Client: Which surface of the target does this binder cover?

Consultant: The target is a flagellar hook associated protein from Bacillales. The 75-residue minibinder covers a largely hydrophobic patch of strands, along with a positively charged helix and nearby loops. All structures and binding outcomes here are computed predictions, not laboratory measurements.

Client: The target sequence is: MDKTSFHPIHSLPVNRTHHKPVKADKLTQTPFSLQLQSAIQSKNQLTISKHATERLEQRGINISQERWNRIEEKVSQAKAKGVSDSLVLLKDAALIVSAKNNTVITAMGRQEAEEQIFTNINGTIVMEN

The starting binder is: QIVLSKRERNRVMDRVEIYLFQAGEDEIDNLSYMQERRFLRRLISKGFTNPNELDSAEVVAEFRAFLAEEAAAAQ

In silico complex, binder last:
């Protein structure tokens, strides 16, 4: 049992990982579970652009972390369906989200959104609150 | 008349930011405050003042030209 784990066949593999793919800059060696957890978190987490942060503040829009988590989940589901650009409608706000870049591009109040025409949107997410 | 209110400037920049992020030009988010003001001024001077009339390809081209000019000026 133990001897077969270093079987000579193992000494032969043209292992693509031997090409030293991009090393993690801050994690030069990690347990597999830590590396997997980091990849999962970064894949699902939305970045809020500087401009979106400013717009949320200017318009007095507060979104709880629980609501951000649900927005992230919905955006991820939409991305799996091929959505690249989403309009996310909340009770009091509208967000423009790039699923491709995992980024909230901008935010505005619902009344302000009603005054605009949004083109290049291929998905809409409606959340009651 | 090329003087835009704060509301009109915000609407132009919201559309510009959408177009640039959609084109992969997320460097717009890294501009300093003064760089962003210079970029908006450039757009206004070229007549980019109505968000419903902005063309995505033209916005992207103007941004790339702006970045190149900014980099050259920093030498």
């Amino acid at each position: 049992m133990d001897k077969t784990s270093f079987h000579p066949i193992h000494s032969l593999p043209v292992n693509r990982t031997h090409h030293k793919p991009v090393k993690a800059d801050k994690l030069t060696q990690t347990p597999f579970s830590l590396q997997l957890q980091s990849a999962i978190q970064s894949k699902n987490q939305l970045t809020i652009s500087k401009h979106a942060t400013e717009r949320l503040e200017q318009r007095g829009i507060n979104i709880s972390q629980e609501r951000w988590n649900r927005i992230e989940e919905k955006v991820s589901q939409a991305k799996a369906k091929g959505v690249s650009d989403s309009l996310v409608l909340l009770k009091d706000a509208a967000l423009i989200v790039s699923a491709k870049n995992n980024t909230v591009i901008t935010a505005m109040g619902r009344q302000e959104a009603e005054e605009q025409i949004f083109t290049n949107i291929n998905g809409t997410i409606v959340m009651e609150n | 008349q090329i003087v835009l209110s704060k509301r009109e400037r915000n609407r132009v920049m919201d559309r510009v930011e959408i177009y640039l992020f959609q084109a992969g030009e997320d460097e717009i988010d890294n501009l300093s405050y003064m760089q962003e003001r210079r970029f908006l001024r450039r757009l206004i001077s070229k007549g980019f003042t109505n968000p419903n009339e902005l063309d995505s390809a033209e916005v992207v081209a103007e941004f790339r030209a702006f970045l190149a000019e900014e980099a050259a000026a920093a030498q």

How do they fit together?

Consultant: Mostly through the binder's first helix. Its Ile18 and Phe21 rest on the strands, and its Asp14 pairs with target Arg55 and Arg59. From the second helix, binder Asp29 hydrogen-bonds to the backbone of target Lys50 and His51. Each variant is built on and compared with the best binder so far, called the reference.

Client: Compare p.Asn10Asp + p.Glu53Gly with the starting design: which is predicted to bind more tightly?

Consultant: The variant, which becomes the reference. In the first helix, binder Asn10 only grazes target Arg55 and Gln58, whereas Asp10 forms a salt bridge with the arginine and hydrogen bonds with both. An acid plausibly suits this basic helix. Binder loop position 53 has no lasting contact either way, although neighbouring Asn52 gains a hydrogen bond to the backbone of target Ile117. This variant alone cannot divide the credit.

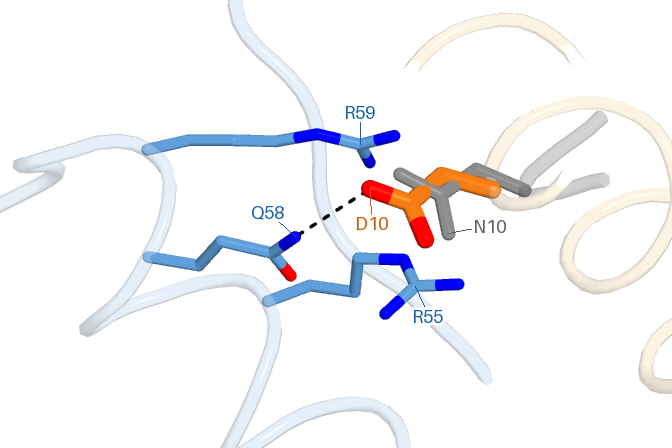
Binder p.Asn10Asp beside target Arg55, Gln58 and Arg59, with the old side chain gray, the new one orange and target residues blue. Throughout, dashed lines are the polar contacts of just the one model drawn; the text counts only contacts that most of the models share.

Client: Is p.Asp10Asn predicted to strengthen or weaken binding?

Consultant: To weaken it, so Asp10 stays. Binder Asn10 still lies against target Arg55, but the salt bridge and hydrogen bonds disappear. Because Gly53 remains, this isolates position 10. The two side chains are nearly the same size, which suggests that the charge matters.

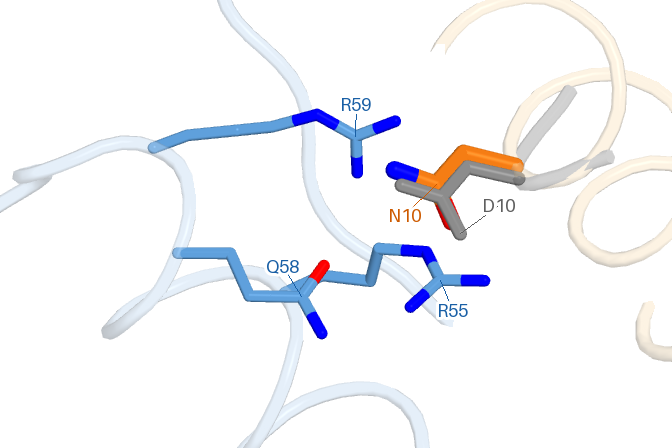
Binder p.Asp10Asn beside target Arg55, Gln58 and Arg59.

Client: Characterise the predicted binding outcome of p.Arg11Gln.

Consultant: Essentially unchanged, and the reference keeps Arg11. This first-helix arginine merely brushes target Glu112 and Gln116. Glutamine hydrogen-bonds to target Glu115, but an exposed hydrogen bond often gains little over bonding to water.

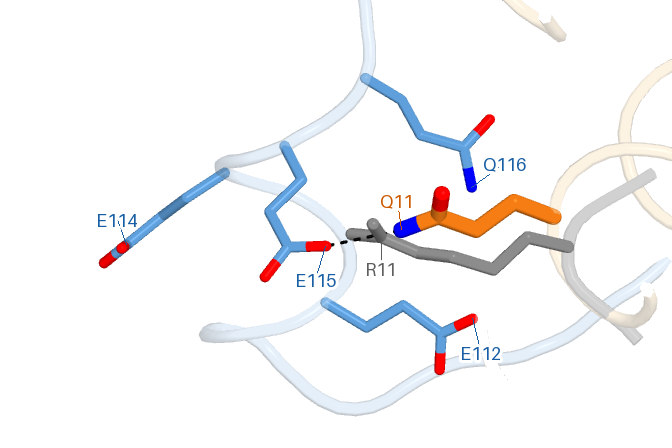
Binder p.Arg11Gln near target Glu112, Glu115 and Gln116.

Client: True or false: p.Arg15Tyr + p.Gln22Asn strengthens predicted binding.

Consultant: False; it is predicted to be far weaker, and neither substitution is kept. Binder Tyr15 retains arginine's hydrogen bond to the backbone of target Ile117, but loses the bond to target Gln116 and the packing against Phe118. Further along the first helix, the shorter Asn22 gives up glutamine's bond to the backbone of target Thr119. The binder also shifts position, and either substitution could be responsible.

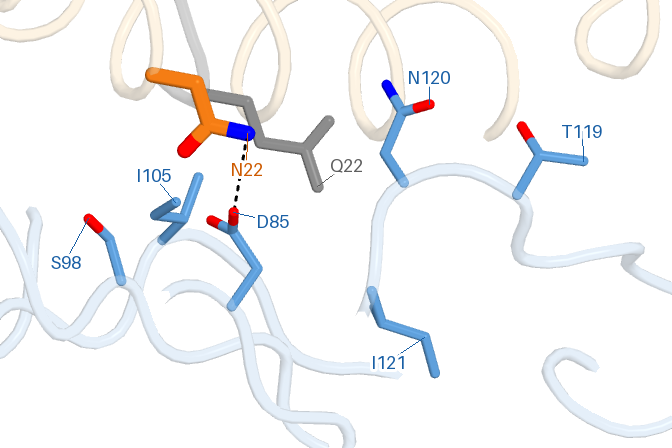
Binder p.Gln22Asn near target Asp85, Ile105, Thr119 and Asn120.

Client: Characterise the effect of p.Ile18Glu on modelled binding.

Consultant: Very unfavourable, so Ile18 stays. Binder Ile18 nestles against target Ile96, Thr106 and Phe118, while glutamate retains only Ile96. Placing a charge on this greasy patch probably costs more than the binder's new contacts with target Asn120 repay.

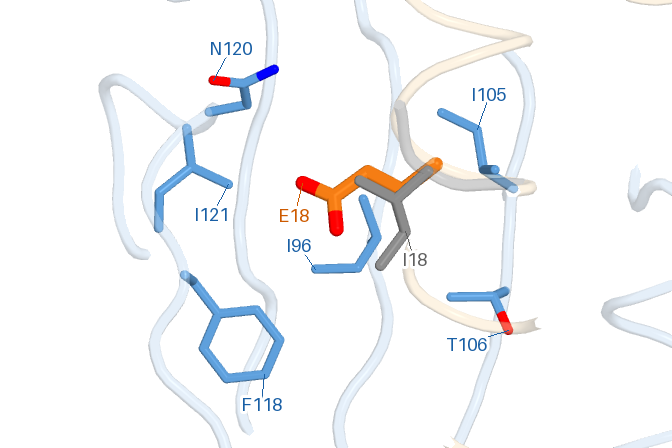
Binder p.Ile18Glu among target Ile96, Thr106 and Phe118.

Client: Between p.Glu36Trp and the reference, which is expected to bind more tightly?

Consultant: The reference, by a wide margin. Binder Glu36, in the third helix, just reaches target Lys50, and tryptophan finds no stable partner. Binder Asp10, Asp14 and Arg15 also lose polar links to target Gln58, Arg59 and Gln116, respectively. Losing an acid near a basic surface may matter, but the local contacts hardly explain so large a drop.

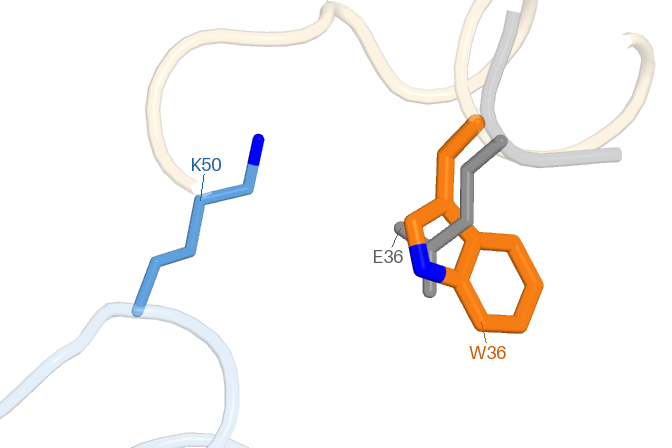
Binder p.Glu36Trp near target Lys50.

Client: Is p.Glu17Asp predicted to strengthen or weaken binding?

Consultant: To weaken it greatly, so it is dropped. Both acids lie against target His51 from the first helix, and aspartate even adds a hydrogen bond to it. However, binder Asp14 loses its bond to that histidine, and Asp10 its bond to target Gln58. The shorter side chain may disturb the surrounding polar network.

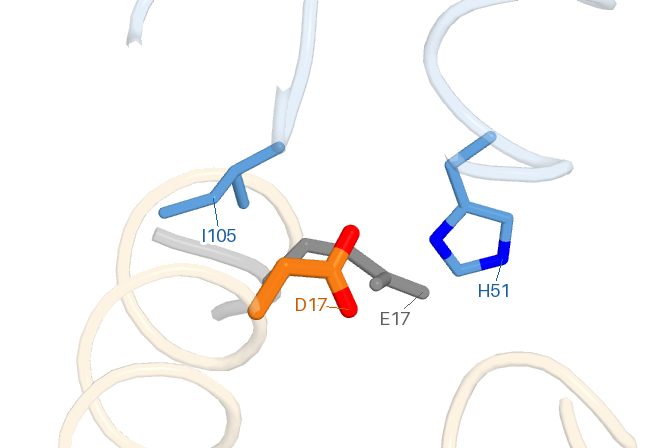
Binder p.Glu17Asp beside target His51 and Ile105.

Client: What binding outcome is computed for p.Glu17Tyr?

Consultant: Improved binding, making this the new reference. Like glutamate, binder Tyr17 rests against target His51, but its ring may offer the histidine a broader surface. Binder Arg11 gains contact with target Gln116. The improvement comes even though binder Asp10 and Asp14 lose their links to target Gln58 and Arg59, so those links appear dispensable here.

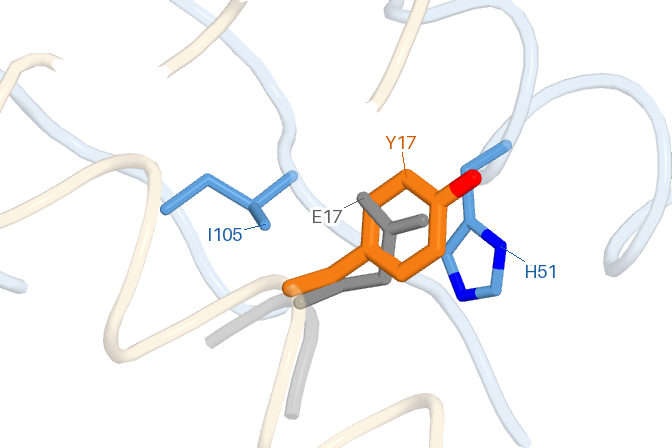
Binder p.Glu17Tyr beside target His51 and Ile105.

Client: True or false: p.Tyr17Glu + p.Ile18Gln strengthens modelled binding.

Consultant: False; modelled binding gets weaker, and the reference stands. Binder Glu17 still touches target His51, but undoes the previous substitution. Binder Gln18 keeps target Ile96 and bonds to the Thr119 backbone, while losing Thr106 and Phe118. Reduced hydrophobic packing may add to the cost of the reversal, though its share is unknown.

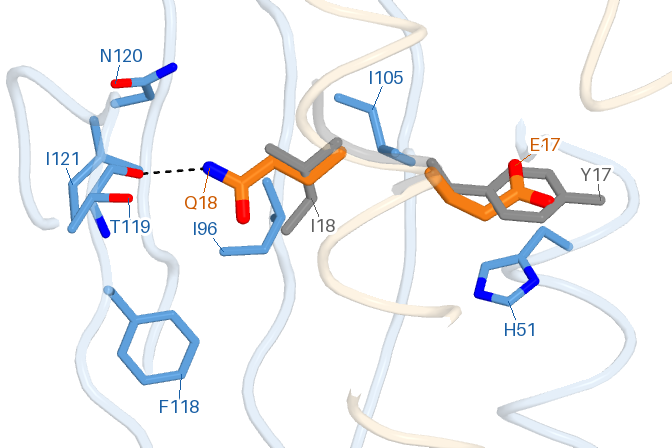
Binder p.Tyr17Glu + p.Ile18Gln with target His51, Ile96, Phe118 and Thr119.

Client: Characterise the predicted effect of p.Ile18Thr + p.Asp29Pro.

Consultant: Strongly unfavourable, and neither is kept. No reliable bound arrangement emerges, so the new contacts cannot be described. Threonine offers less hydrophobic surface than binder Ile18, while proline lacks the hydrogen-bonding groups that binder Asp29 can offer the backbone of target Lys50 and His51. Either loss could matter.

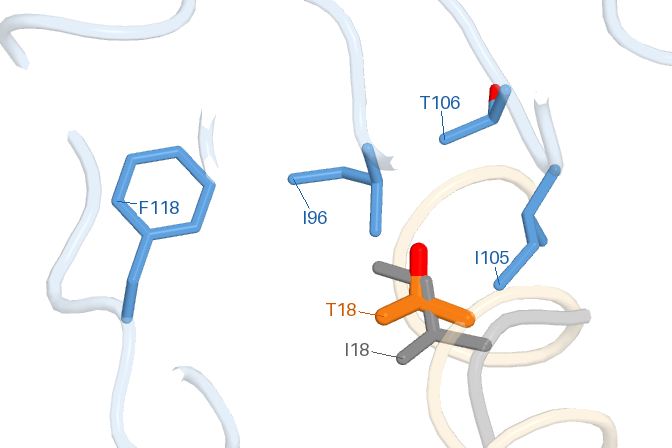
Binder p.Ile18Thr with target Ile96, Thr106 and Phe118.

Client: Compare p.Arg11Gln, now alongside Tyr17, with the reference: which has tighter predicted binding?

Consultant: Neither; they look equivalent, so Arg11 remains. Glutamine exchanges a hydrogen bond to the backbone of target Glu112 for one to Glu115, and both side chains lean on target Gln116. It looks like an even trade.

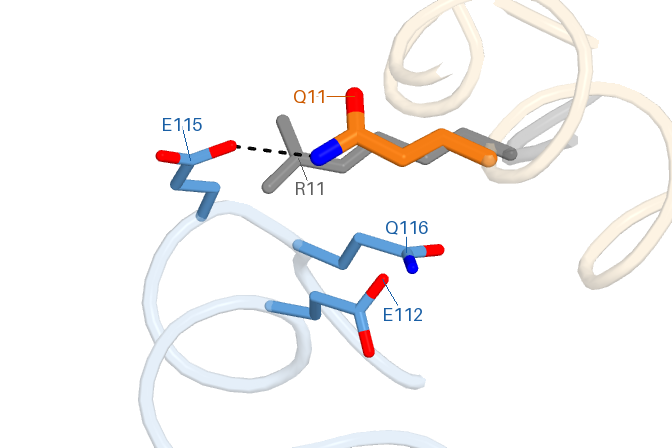
Binder p.Arg11Gln beside target Glu112, Glu115 and Gln116.

Client: Is p.Phe21Met + p.Leu31Glu expected to strengthen or weaken binding?

Consultant: To weaken it sharply, so both are discarded. Binder Phe21 spans target Thr103 and Ile105, whereas methionine reaches only Ile105. Binder loop residue 31 scarcely meets target Lys50 in either form. Losing the ring's coverage of the strand is a plausible cause, but it is not isolated.

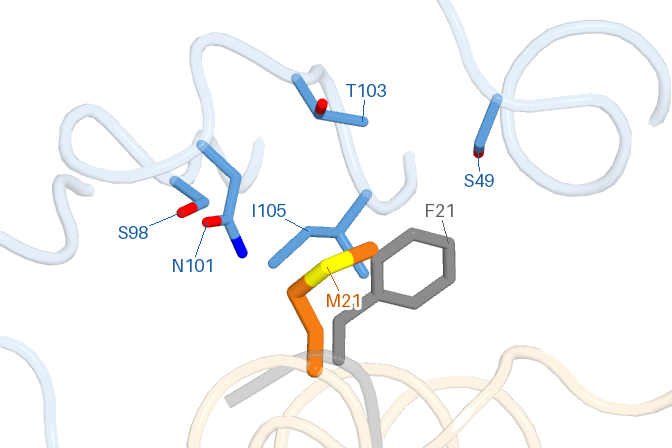
Binder p.Phe21Met near target Ser49, Thr103 and Ile105.

Client: Characterise the modelled binding outcome of p.Arg7Lys + p.Tyr17Ile.

Consultant: Impaired binding, leaving the reference in place. At binder position 7, in the first helix, neither residue holds a steady contact. Binder Ile17 still meets target His51, but Asp14 loses its packing against target Thr106. A branched side chain may fit the histidine less well than a flat ring, although Lys7 could contribute.

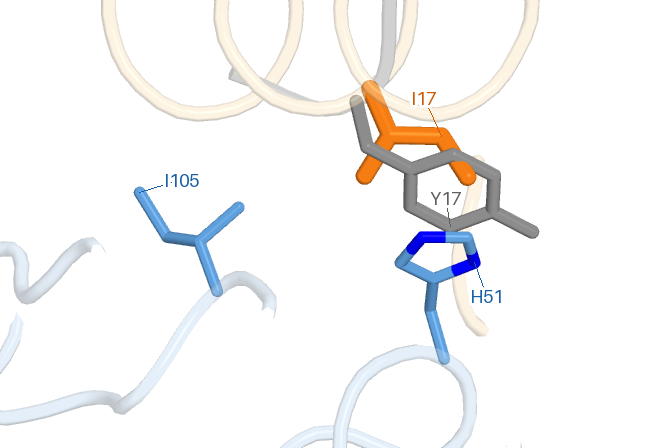
Binder p.Tyr17Ile beside target His51 and Ile105.

Client: True or false: p.Ile18Tyr strengthens predicted binding.

Consultant: False; predicted binding falls steeply, and Ile18 stays. Tyrosine keeps target Ile96, reaches Asn120 and Ile121, and hydrogen-bonds to that loop's backbone, but abandons target Thr106 and Phe118. It seems too large for the spot isoleucine fills, and the added bonds do not compensate.

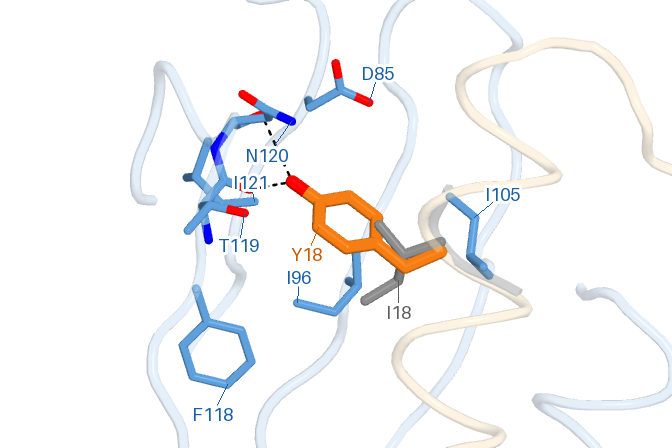
Binder p.Ile18Tyr among target Ile96, Phe118, Thr119, Asn120 and Ile121.

Client: Characterise the effect of p.Arg15Gln on computed binding.

Consultant: Favourable, and Gln15 joins the reference. It hydrogen-bonds to target Gln116, where arginine bonds to the backbone of target Ile117. Binder Asp14 regains its salt bridge with target Arg59, and binder Gln22 switches from the backbone of target Asn120 to that of Thr119, while binder Arg11 and Asp14 lose some packing. A smaller, neutral side chain may let the helix settle more comfortably.

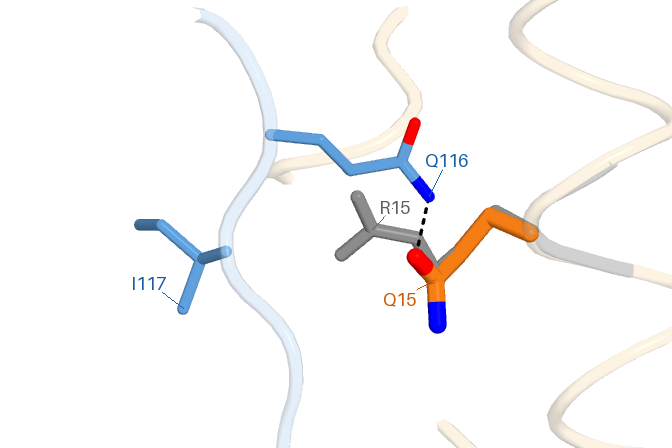
Binder p.Arg15Gln near target Gln116 and Ile117, with the old binder laid onto the new pose.

Client: Compare p.Tyr17Lys + p.Asn30Asp with the reference: which is predicted to bind more tightly?

Consultant: The reference, by far. Binder Lys17 keeps contact with target His51 and adds a hydrogen bond, while position 30, in the binder's second helix, has no lasting contact either way. Binder Gln22 loses its bond to the backbone of target Thr119. Replacing a ring with a positive charge beside a basic helix may be costly, but Asp30 cannot be ruled out.

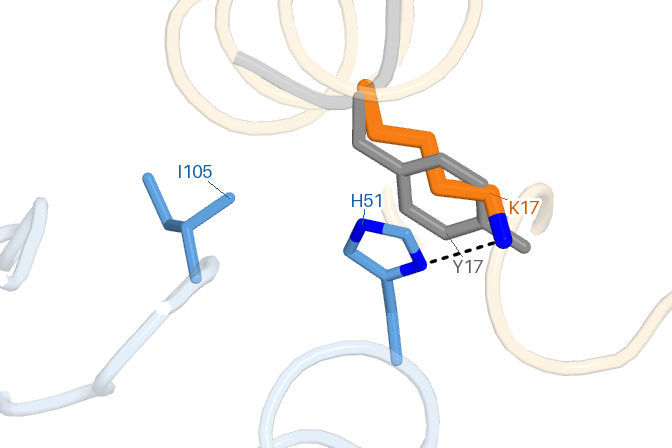
Binder p.Tyr17Lys beside target His51 and Ile105.

Client: Which design comes out best overall?

Consultant: The one carrying p.Asn10Asp + p.Arg15Gln + p.Glu17Tyr + p.Glu53Gly. It is predicted to bind far better than the start, with a confidently modelled interface.

Its sequence is: QIVLSKRERDRVMDQVYIYLFQAGEDEIDNLSYMQERRFLRRLISKGFTNPNGLDSAEVVAEFRAFLAEEAAAAQ

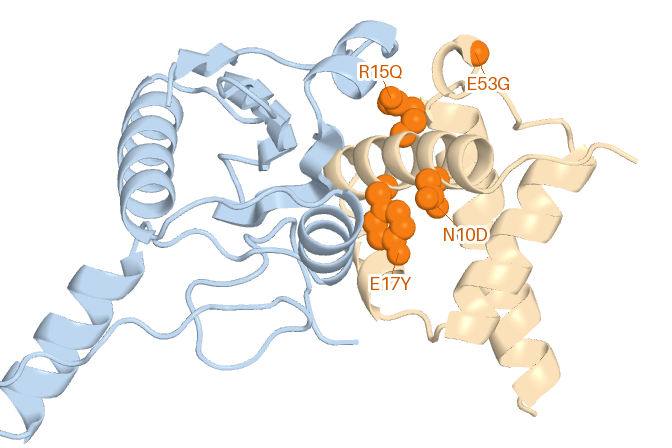
The whole final complex, with the target pale blue, the binder pale orange and side chains that differ from the start as orange spheres.

Client: What does this target want from a binder?

Consultant: The predictions favour acids at binder positions 10 and 14, facing target Arg55 and Arg59, and tyrosine at 17 against target His51. Over the strands they favour a compact hydrophobic isoleucine at 18 and probably phenylalanine at 21. Glutamines at 15 and 22 suit the target loop around Gln116 and Thr119, while binder Asp29 and Asn52 hold the target's backbone. Binder position 11 accepts arginine or glutamine.

They argue against charge or extra bulk at binder position 18, aspartate at 17 and tryptophan at 36. Polar residues at 18, isoleucine or lysine at 17 and proline at 29 also look unpromising, though they appear only in paired substitutions. Throughout, matching charge and shape is a better guide to predicted binding than simply adding hydrogen bonds.